User: The target is a CPXCG motif-containing cysteine-rich protein from Gammaproteobacteria.

Target sequence: MEALHEHAIDCPYCGEPMTILVDPSEPQQEYIEDCQICCQPMVVSVQQDWQGDIEVSVRSENDA

Starting minibinder sequence: LPNAEVELEVDYKNHVLRVVVEVNGVEYDFVRPFVYDPKRPRRYSMISPDGKSALLVKQKKYDLRVIFADENGNVVTEDFVLPQ

Here is the predicted structure of the unmutated complex.
Amino acid sequence: MEALHEHAIDCPYCGEPMTILVDPSEPQQEYIEDCQICCQPMVVSVQQDWQGDIEVSVRSENDA
Amino acid sequence: LPNAEVELEVDYKNHVLRVVVEVNGVEYDFVRPFVYDPKRPRRYSMISPDGKSALLVKQKKYDLRVIFADENGNVVTEDFVLPQ
């Protein structure tokens, strides 16, 4: 599915593995996605590396 | 004759988001937990149980954009405005 990219992540709150969807037309973005399991707000960071590949990371909002 | 239809329902009490997409007579039903907070941009990822179709909801304040994609290259986009 070229319109949406699948990225495997682990929830920083409950540790459950899951897949989130990233819109590749927006290669530099940060937003909240609530965990599908525990509903805690995950901060999702999307950035493009030097080769043009999309890098996705997640972190806890509570660290802010 | 529409080739695609999107219906979106939010259950604020039970924190559930449901989106139903119909493409060429095939119905896809997506349900997930939903916590409504318009203060920051939010996204909601839903993938069908067979992994062949996916639905992303992008939220900015009260505006929602639904993006559906399947393995055959069908893409459906629909916008909604939630009541305040």
């Amino acid at each position: 599915m070229e319109a949406l990219h699948e990225h495997a992540i682990d929830c920083p709150y409950c540790g459950e593995p899951m897949t989130i969807l990233v819109d590749p037309s927006e290669p530099q973005q940060e937003y909240i996605e609530d965990c599908q399991i525990c509903c805690q707000p995950m901060v999702v960071s999307v950035q493009q590396d030097w080769q043009g590949d999309i890098e996705v990371s997640v972190r806890s909002e509570n660290d802010a | 004759l529409p080739n695609a239809e999107v219906e979106l329902e939010v259950d604020y009490k039970n924190h559930v988001l449901r989106v139903v997409v119909e493409v060429n007579g095939v119905e896809y039903d997506f349900v997930r937990p939903f916590v409504y907070d318009p203060k920051r941009p939010r996204r909601y990822s839903m993938i069908s149980p067979d992994g062949k179709s996916a639905l992303l909801v992008k939220q900015k304040k009260y505006d929602l954009r639904v993006i559906f994609a399947d393995e055959n290259g069908n893409v459906v986009t629909e916008d909604f405005v939630l009541p305040q």

All structures and changes in binding here are computed predictions, not measurements.

Is binding to the target lower or higher after the binder mutation V35I?

Reply: Higher, by prediction. Val35, in a binder loop, only grazes the target's Asp34, whereas the longer Ile35 reaches its Cys39. The binder's Arg32 and Arg43 gain hydrogen bonds to the target backbone at Cys35 and Asp34, though a salt bridge to target Glu33 and a backbone bond to Ile32 are lost. The extra nonpolar contact may help, as may the shifted backbone pairing. This mutant becomes the parent sequence.

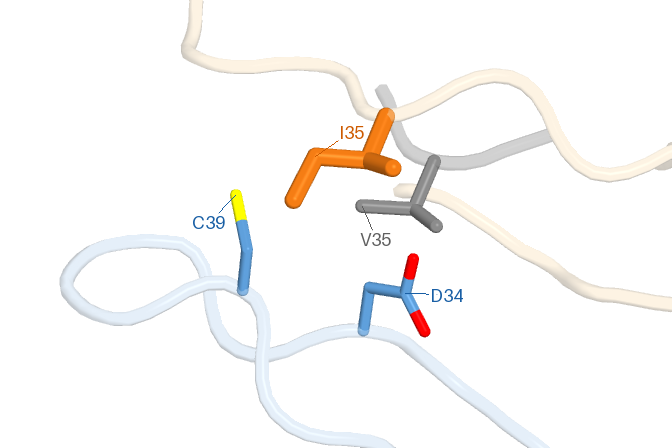
V35I near target Asp34 and Cys39, with the old side chain gray, the new one orange and target residues blue. Here and below, any dashes link polar atoms that lie close in one sampled model; only those that persist from model to model count as bonds in the text.

User: Tell me plainly whether I67W helps or harms binding.

Reply: It harms predicted binding. Ile67, on binder strand 6, rests against the target's Leu4. Tryptophan keeps that contact and adds target Met1, but the binder's Val75 comes away from target Ala3, suggesting that the big ring disturbs the fit nearby. Ile67 stays.

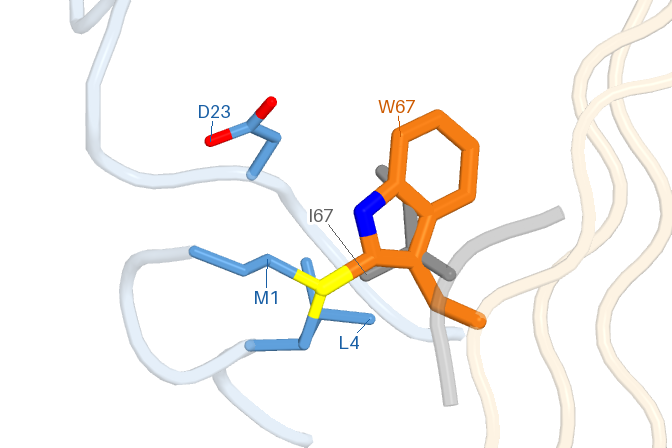
I67W with target Met1, Leu4 and Asp23.

User: Does S45T strengthen how the binder holds onto the target?

Reply: No, modelled binding gets weaker. Ser45, on binder strand 4, touches the target's Ile20 and Leu21 and hydrogen-bonds with Glu33 and the Leu21 backbone. Threonine does all of this too, but binder residues 42 to 44 lose contacts with target Asp34 while 40 and 41 regain theirs with Ile32. The added methyl may nudge the strand. The parent sequence keeps serine.

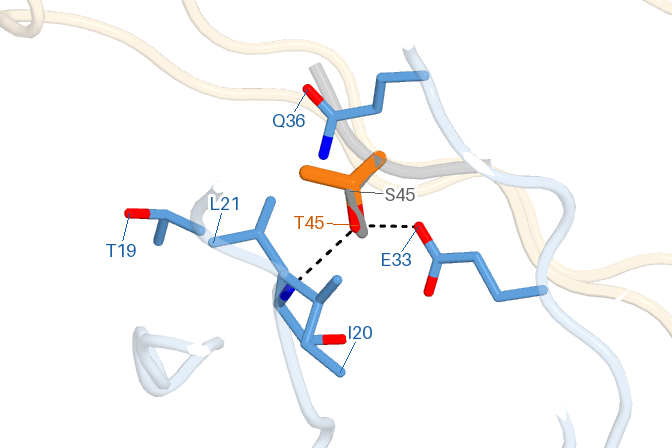
S45T with target Thr19, Ile20, Leu21, Glu33 and Gln36.

User: Tell me what Y62N does to affinity for the target.

Reply: It leaves predicted affinity about unchanged. Neither tyrosine nor asparagine makes lasting contact with the target from this binder loop, which probably explains why the ring is dispensable. The mutation is not kept.

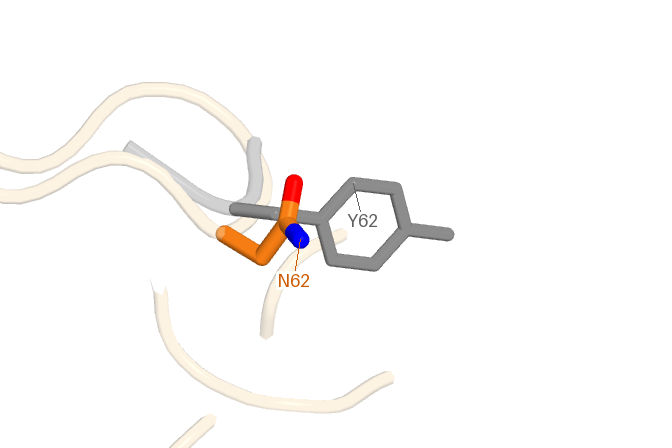
Y62N, with no target residue near enough to draw.

User: Do P2L, I35V and Y36F together reduce the binder's affinity?

Reply: Yes, computed affinity decreases. All three lie in binder loops, and positions 2 and 36 have no stable target contact before or after. Shortening Ile35 gives up target Cys39, and the hydrogen bonds to the target backbone at Asp34 and Cys35 go too. Undoing V35I is the likeliest cause, though this mutant does not separate the three. The parent sequence stands.

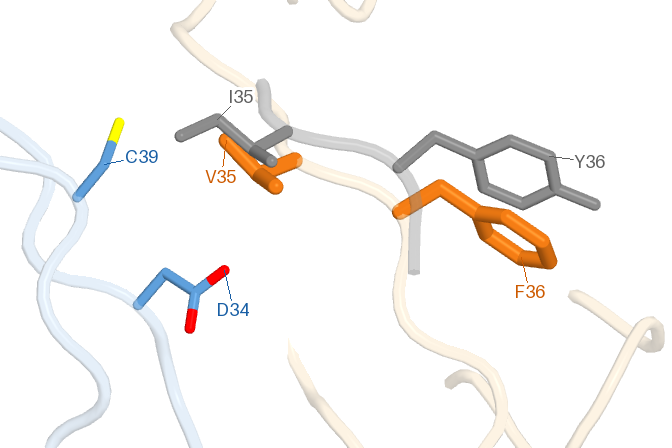
I35V and Y36F with target Asp34 and Cys39.

User: Is binding lower or higher after R40Y?

Reply: Neither; it is predicted to be essentially the same. Arg40, in a binder loop, forms a salt bridge with target Glu61, while tyrosine leans on target Ile32 instead. Elsewhere the binder's Arg32 regains its salt bridge to target Glu33, and its Ile35 loses target Cys39. The gains and losses plausibly cancel, and Arg40 stays.

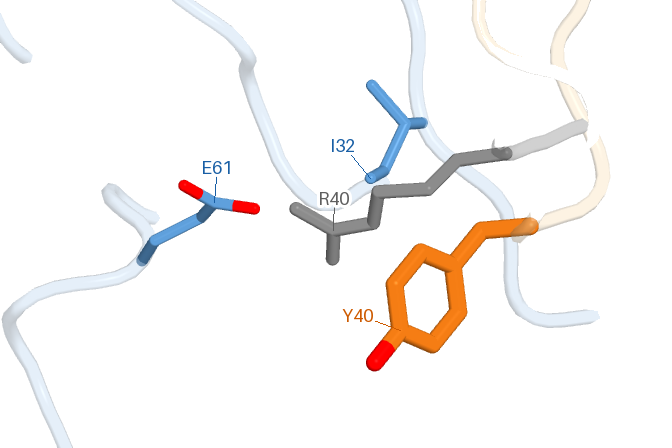
R40Y with target Ile32 and Glu61.

User: Tell me plainly whether combining P33R, P41V and S45T helps or harms.

Reply: It helps, according to the prediction. On binder strand 3, Arg33 lies against target Cys39, which proline only brushed. In the loop, Val41 meets target Tyr31 and makes a backbone hydrogen bond with Ile32. Thr45 keeps serine's contacts, while binder Ile35 lets go of target Cys39. Since S45T alone was unfavorable, the proline replacements are the likelier source of the gain, but neither is isolated here. All three enter the parent sequence.

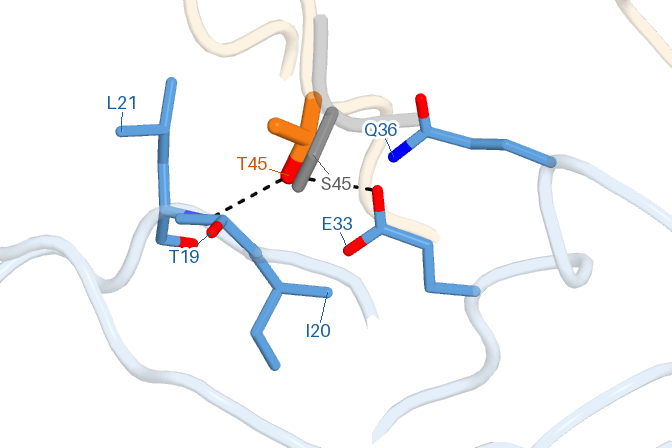
S45T, one of the three mutations, with target Thr19, Ile20, Leu21, Glu33 and Gln36.

User: Do R43E, A54Y and A69I strengthen the binder's hold?

Reply: No, predicted binding gets much weaker. Arg43, on binder strand 4, pairs with target Glu26, and glutamate turns that salt bridge into a meeting of negative charges. On strand 5, Tyr54 keeps target Leu21 but trades Met1 for Glu6, and on strand 6, Ile69 touches target Leu4 rather than Met1. Repulsion is a natural suspect on so acidic a surface, although replacing two alanines with bulkier residues may also cost something. None is kept.

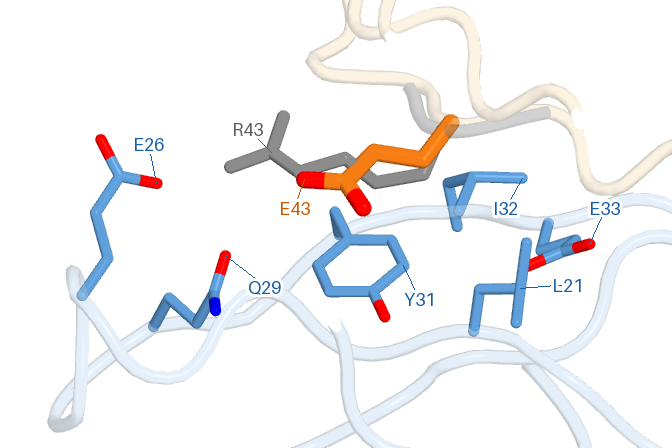
R43E with target Leu21, Glu26, Gln29, Tyr31, Ile32 and Glu33.

User: Tell me what R65K does to affinity.

Reply: It leaves computed affinity roughly where it was. Position 65, on binder strand 6, keeps its positive charge and has no persistent target partner either way. The binder's Lys58 loses some close contact with target Asp23, at no evident cost. Arg65 remains.

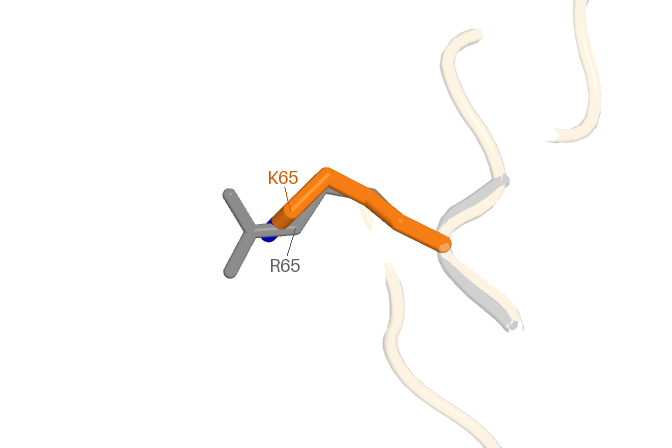
R65K, with no target residue within drawing range.

User: Does V41P reduce the binder's affinity for the target?

Reply: Yes, affinity is expected to decrease. Proline in this binder loop preserves the backbone hydrogen bond with target Ile32 but loses valine's contact with Tyr31. This single reversal shows that Val41 contributes in the parent sequence, probably by setting its branched nonpolar side chain against the aromatic residue. Valine stays.

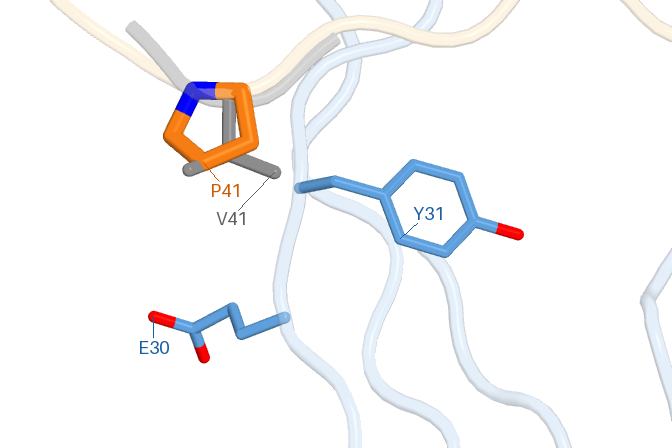
V41P with target Glu30 and Tyr31.

User: Is binding lower or higher after T45K?

Reply: Much lower, in the prediction. From binder strand 4, Thr45 hydrogen-bonds to both target Glu33 and the Leu21 backbone. Lysine loses those bonds and the Ile20 contact, bonding instead to target Gln36 and the Thr19 backbone. The binder's Arg32 and Arg33 also lose contacts. The site seems to need a short hydroxyl side chain, and a long positive one is no substitute even beside a glutamate. Thr45 is retained.

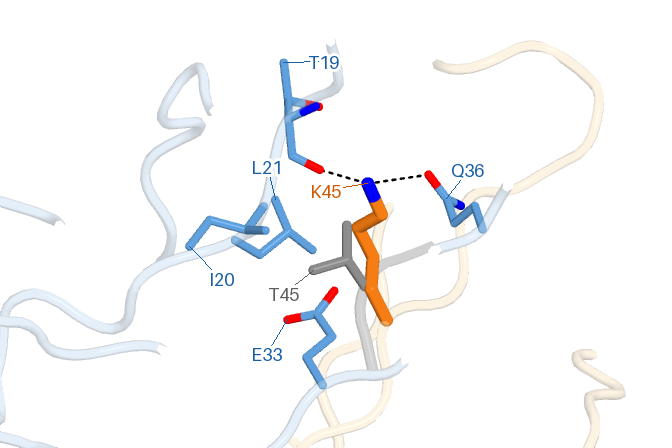
T45K with target Thr19, Ile20, Leu21, Glu33 and Gln36.

User: Tell me plainly whether S53V, I67K and A69V together help or harm.

Reply: They harm predicted binding greatly. On binder strand 6, Lys67 abandons target Leu4 for a salt bridge with Asp23, and Val69 touches Leu4 where alanine touched Met1. On strand 5, Val53 loses serine's faint contact with target Met1, and binder Val75 also parts from target Ala3. The new charge pair apparently cannot repay the disrupted nonpolar patch, though no one mutation can be blamed. The parent sequence is unchanged.

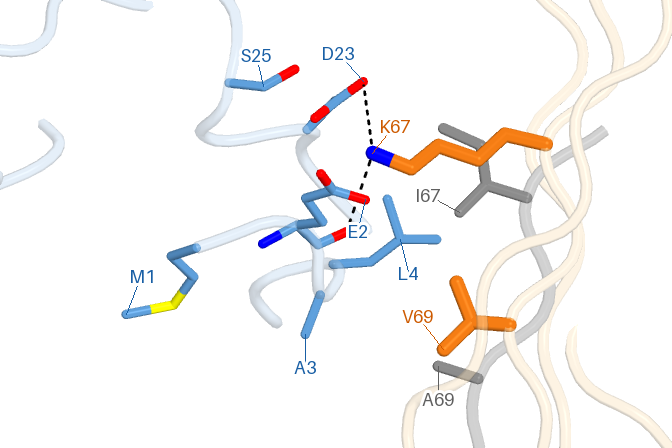
I67K and A69V with target Met1, Glu2, Ala3, Leu4, Asp23 and Ser25.

User: Does R43I strengthen how the binder holds onto the target?

Reply: No, modelled binding gets far weaker. Isoleucine on binder strand 4 still touches target Tyr31 and pairs with the Ile32 backbone, but it cannot form the salt bridge to Glu26. The binder's Lys58 also loses its bridge to target Asp23. Along with the mutant carrying R43E, this suggests that the positive charge is central to what Arg43 provides. Arginine stays.

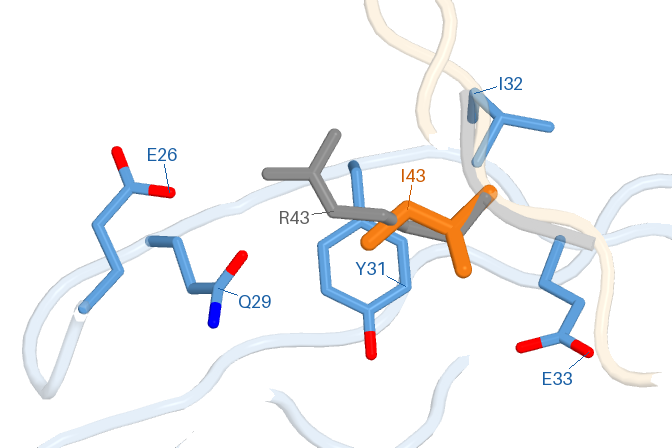
R43I with target Glu26, Gln29, Tyr31, Ile32 and Glu33.

User: Tell me what L1G does to affinity.

Reply: It raises predicted affinity. The binder's first residue has no consistent contact with the target as either leucine or glycine. Binder Arg32 picks up a contact with target Gln36, but the contacts do not really explain how this mutation helps. Gly1 joins the parent sequence.

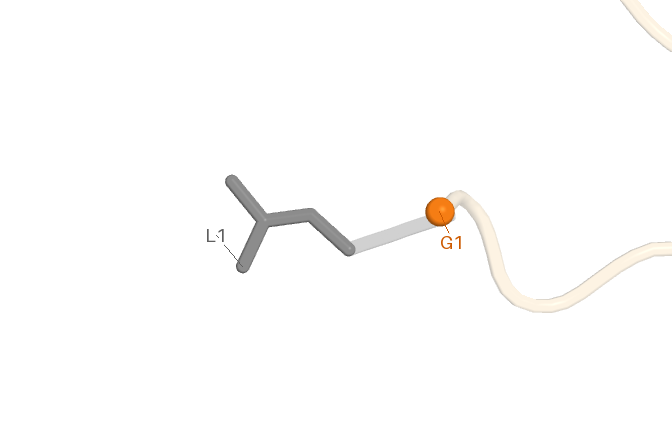
L1G, with no target residue close enough to show.

User: Do R40N, R42V and T45Y reduce the binder's affinity?

Reply: Yes, computed affinity falls sharply. The mutant cannot be placed reliably on the target, so its contacts are unknown. In the parent sequence, loop residue Arg40 and strand 4 residue Arg42 both touch target Ile32 and form salt bridges with Glu61 and Asp34, respectively. Removing both charges could be costly, as could putting a large ring in Thr45's hydrogen-bonding site. None of the three carries forward.

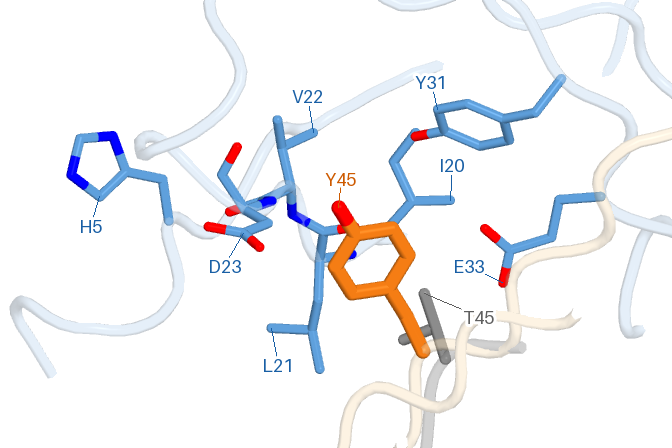
T45Y laid onto the parent sequence's pose, with target His5, Ile20, Leu21, Val22, Asp23, Tyr31 and Glu33.

User: Is binding lower or higher after R32G, I67E and A69T?

Reply: Far lower, by prediction. Glycine on binder strand 3 removes Arg32's salt bridge to target Glu33, its hydrogen bond to the Asp34 backbone and its contact with Gln36. On strand 6, Glu67 gives up target Leu4 and brings a negative charge near Asp23, while Thr69 loses Met1 and only skims Leu4. Binder Arg33 gains a salt bridge to target Asp34, evidently not enough. Any of the three could contribute, and all are discarded.

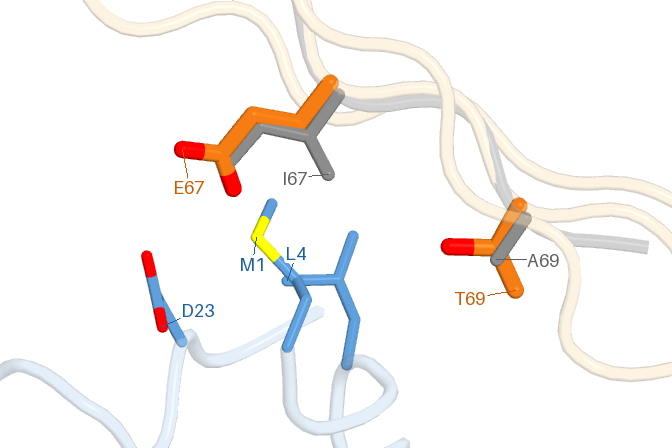
I67E and A69T with target Met1, Leu4 and Asp23.

User: Tell me plainly whether R33K helps or harms.

Reply: Neither, really, as modelled. Lysine on binder strand 3 sits against target Cys39 just as arginine does, so the contact may depend on the long aliphatic stem they share. The parent sequence keeps Arg33.

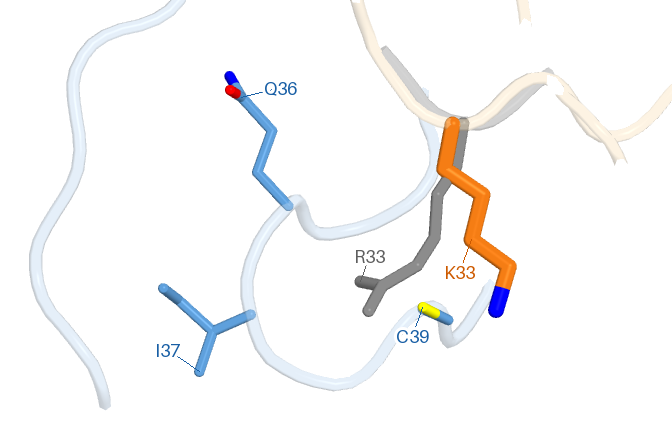
R33K with target Gln36, Ile37 and Cys39.

User: Does I67W strengthen the hold of the current parent sequence?

Reply: No, predicted binding is weaker here too. Tryptophan on binder strand 6 keeps target Leu4 and this time adds Asp23, but binder Val75 again loses target Ala3. The same loss in two backgrounds suggests that the ring is too bulky for this patch. Ile67 stays.

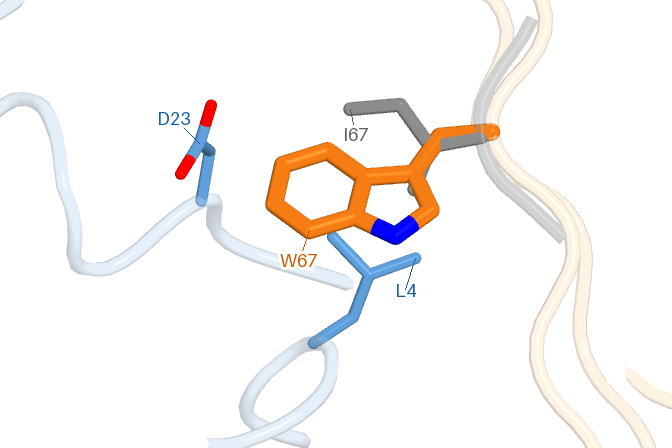
I67W with target Leu4 and Asp23.

User: Which design is best overall, and what does this target want from a binder?

Reply: The best carries L1G, P33R, V35I, P41V and S45T. It is predicted to bind far better than the starting design, and its interface is modelled with confidence.

Final sequence: GPNAEVELEVDYKNHVLRVVVEVNGVEYDFVRRFIYDPKRVRRYTMISPDGKSALLVKQKKYDLRVIFADENGNVVTEDFVLPQ

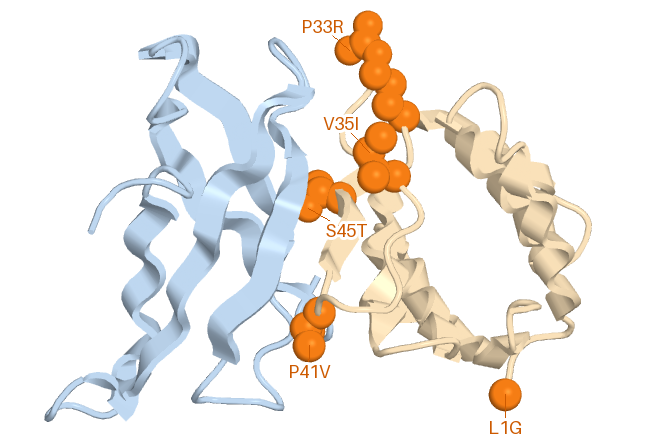
The final complex, with the target pale blue, the binder pale orange and side chains that differ from the start as orange spheres.

The predictions favor positive side chains facing the target's acidic residues. The clearest case is binder Arg43 against target Glu26. The binder's Arg32, Arg42 and Lys58 also form salt bridges, though none is tested alone, and Arg40 can be exchanged for tyrosine with little effect.

They also favor backbone pairing of binder residues 41 and 43 with target Ile32, and valine rather than proline at 41, against target Tyr31. Binder position 45 suits a small hydroxyl side chain linking target Leu21 and Glu33; serine does better in the direct comparison, although the best design has threonine. Near target Cys39, binder position 33 accepts arginine or lysine, and isoleucine beats valine at 35 in the starting background.

Finally, they favor modest nonpolar side chains over the target's Met1, Ala3, Leu4 and Leu21, supplied by the binder's Ile47, Ala54, Leu56, Ile67, Ala69 and Val75. They argue against tryptophan at 67, lysine at 45 and loss of the positive charge at 43. Charged residues at 67 and tyrosine at 45 also look unfavorable, though that evidence comes only from combined mutations.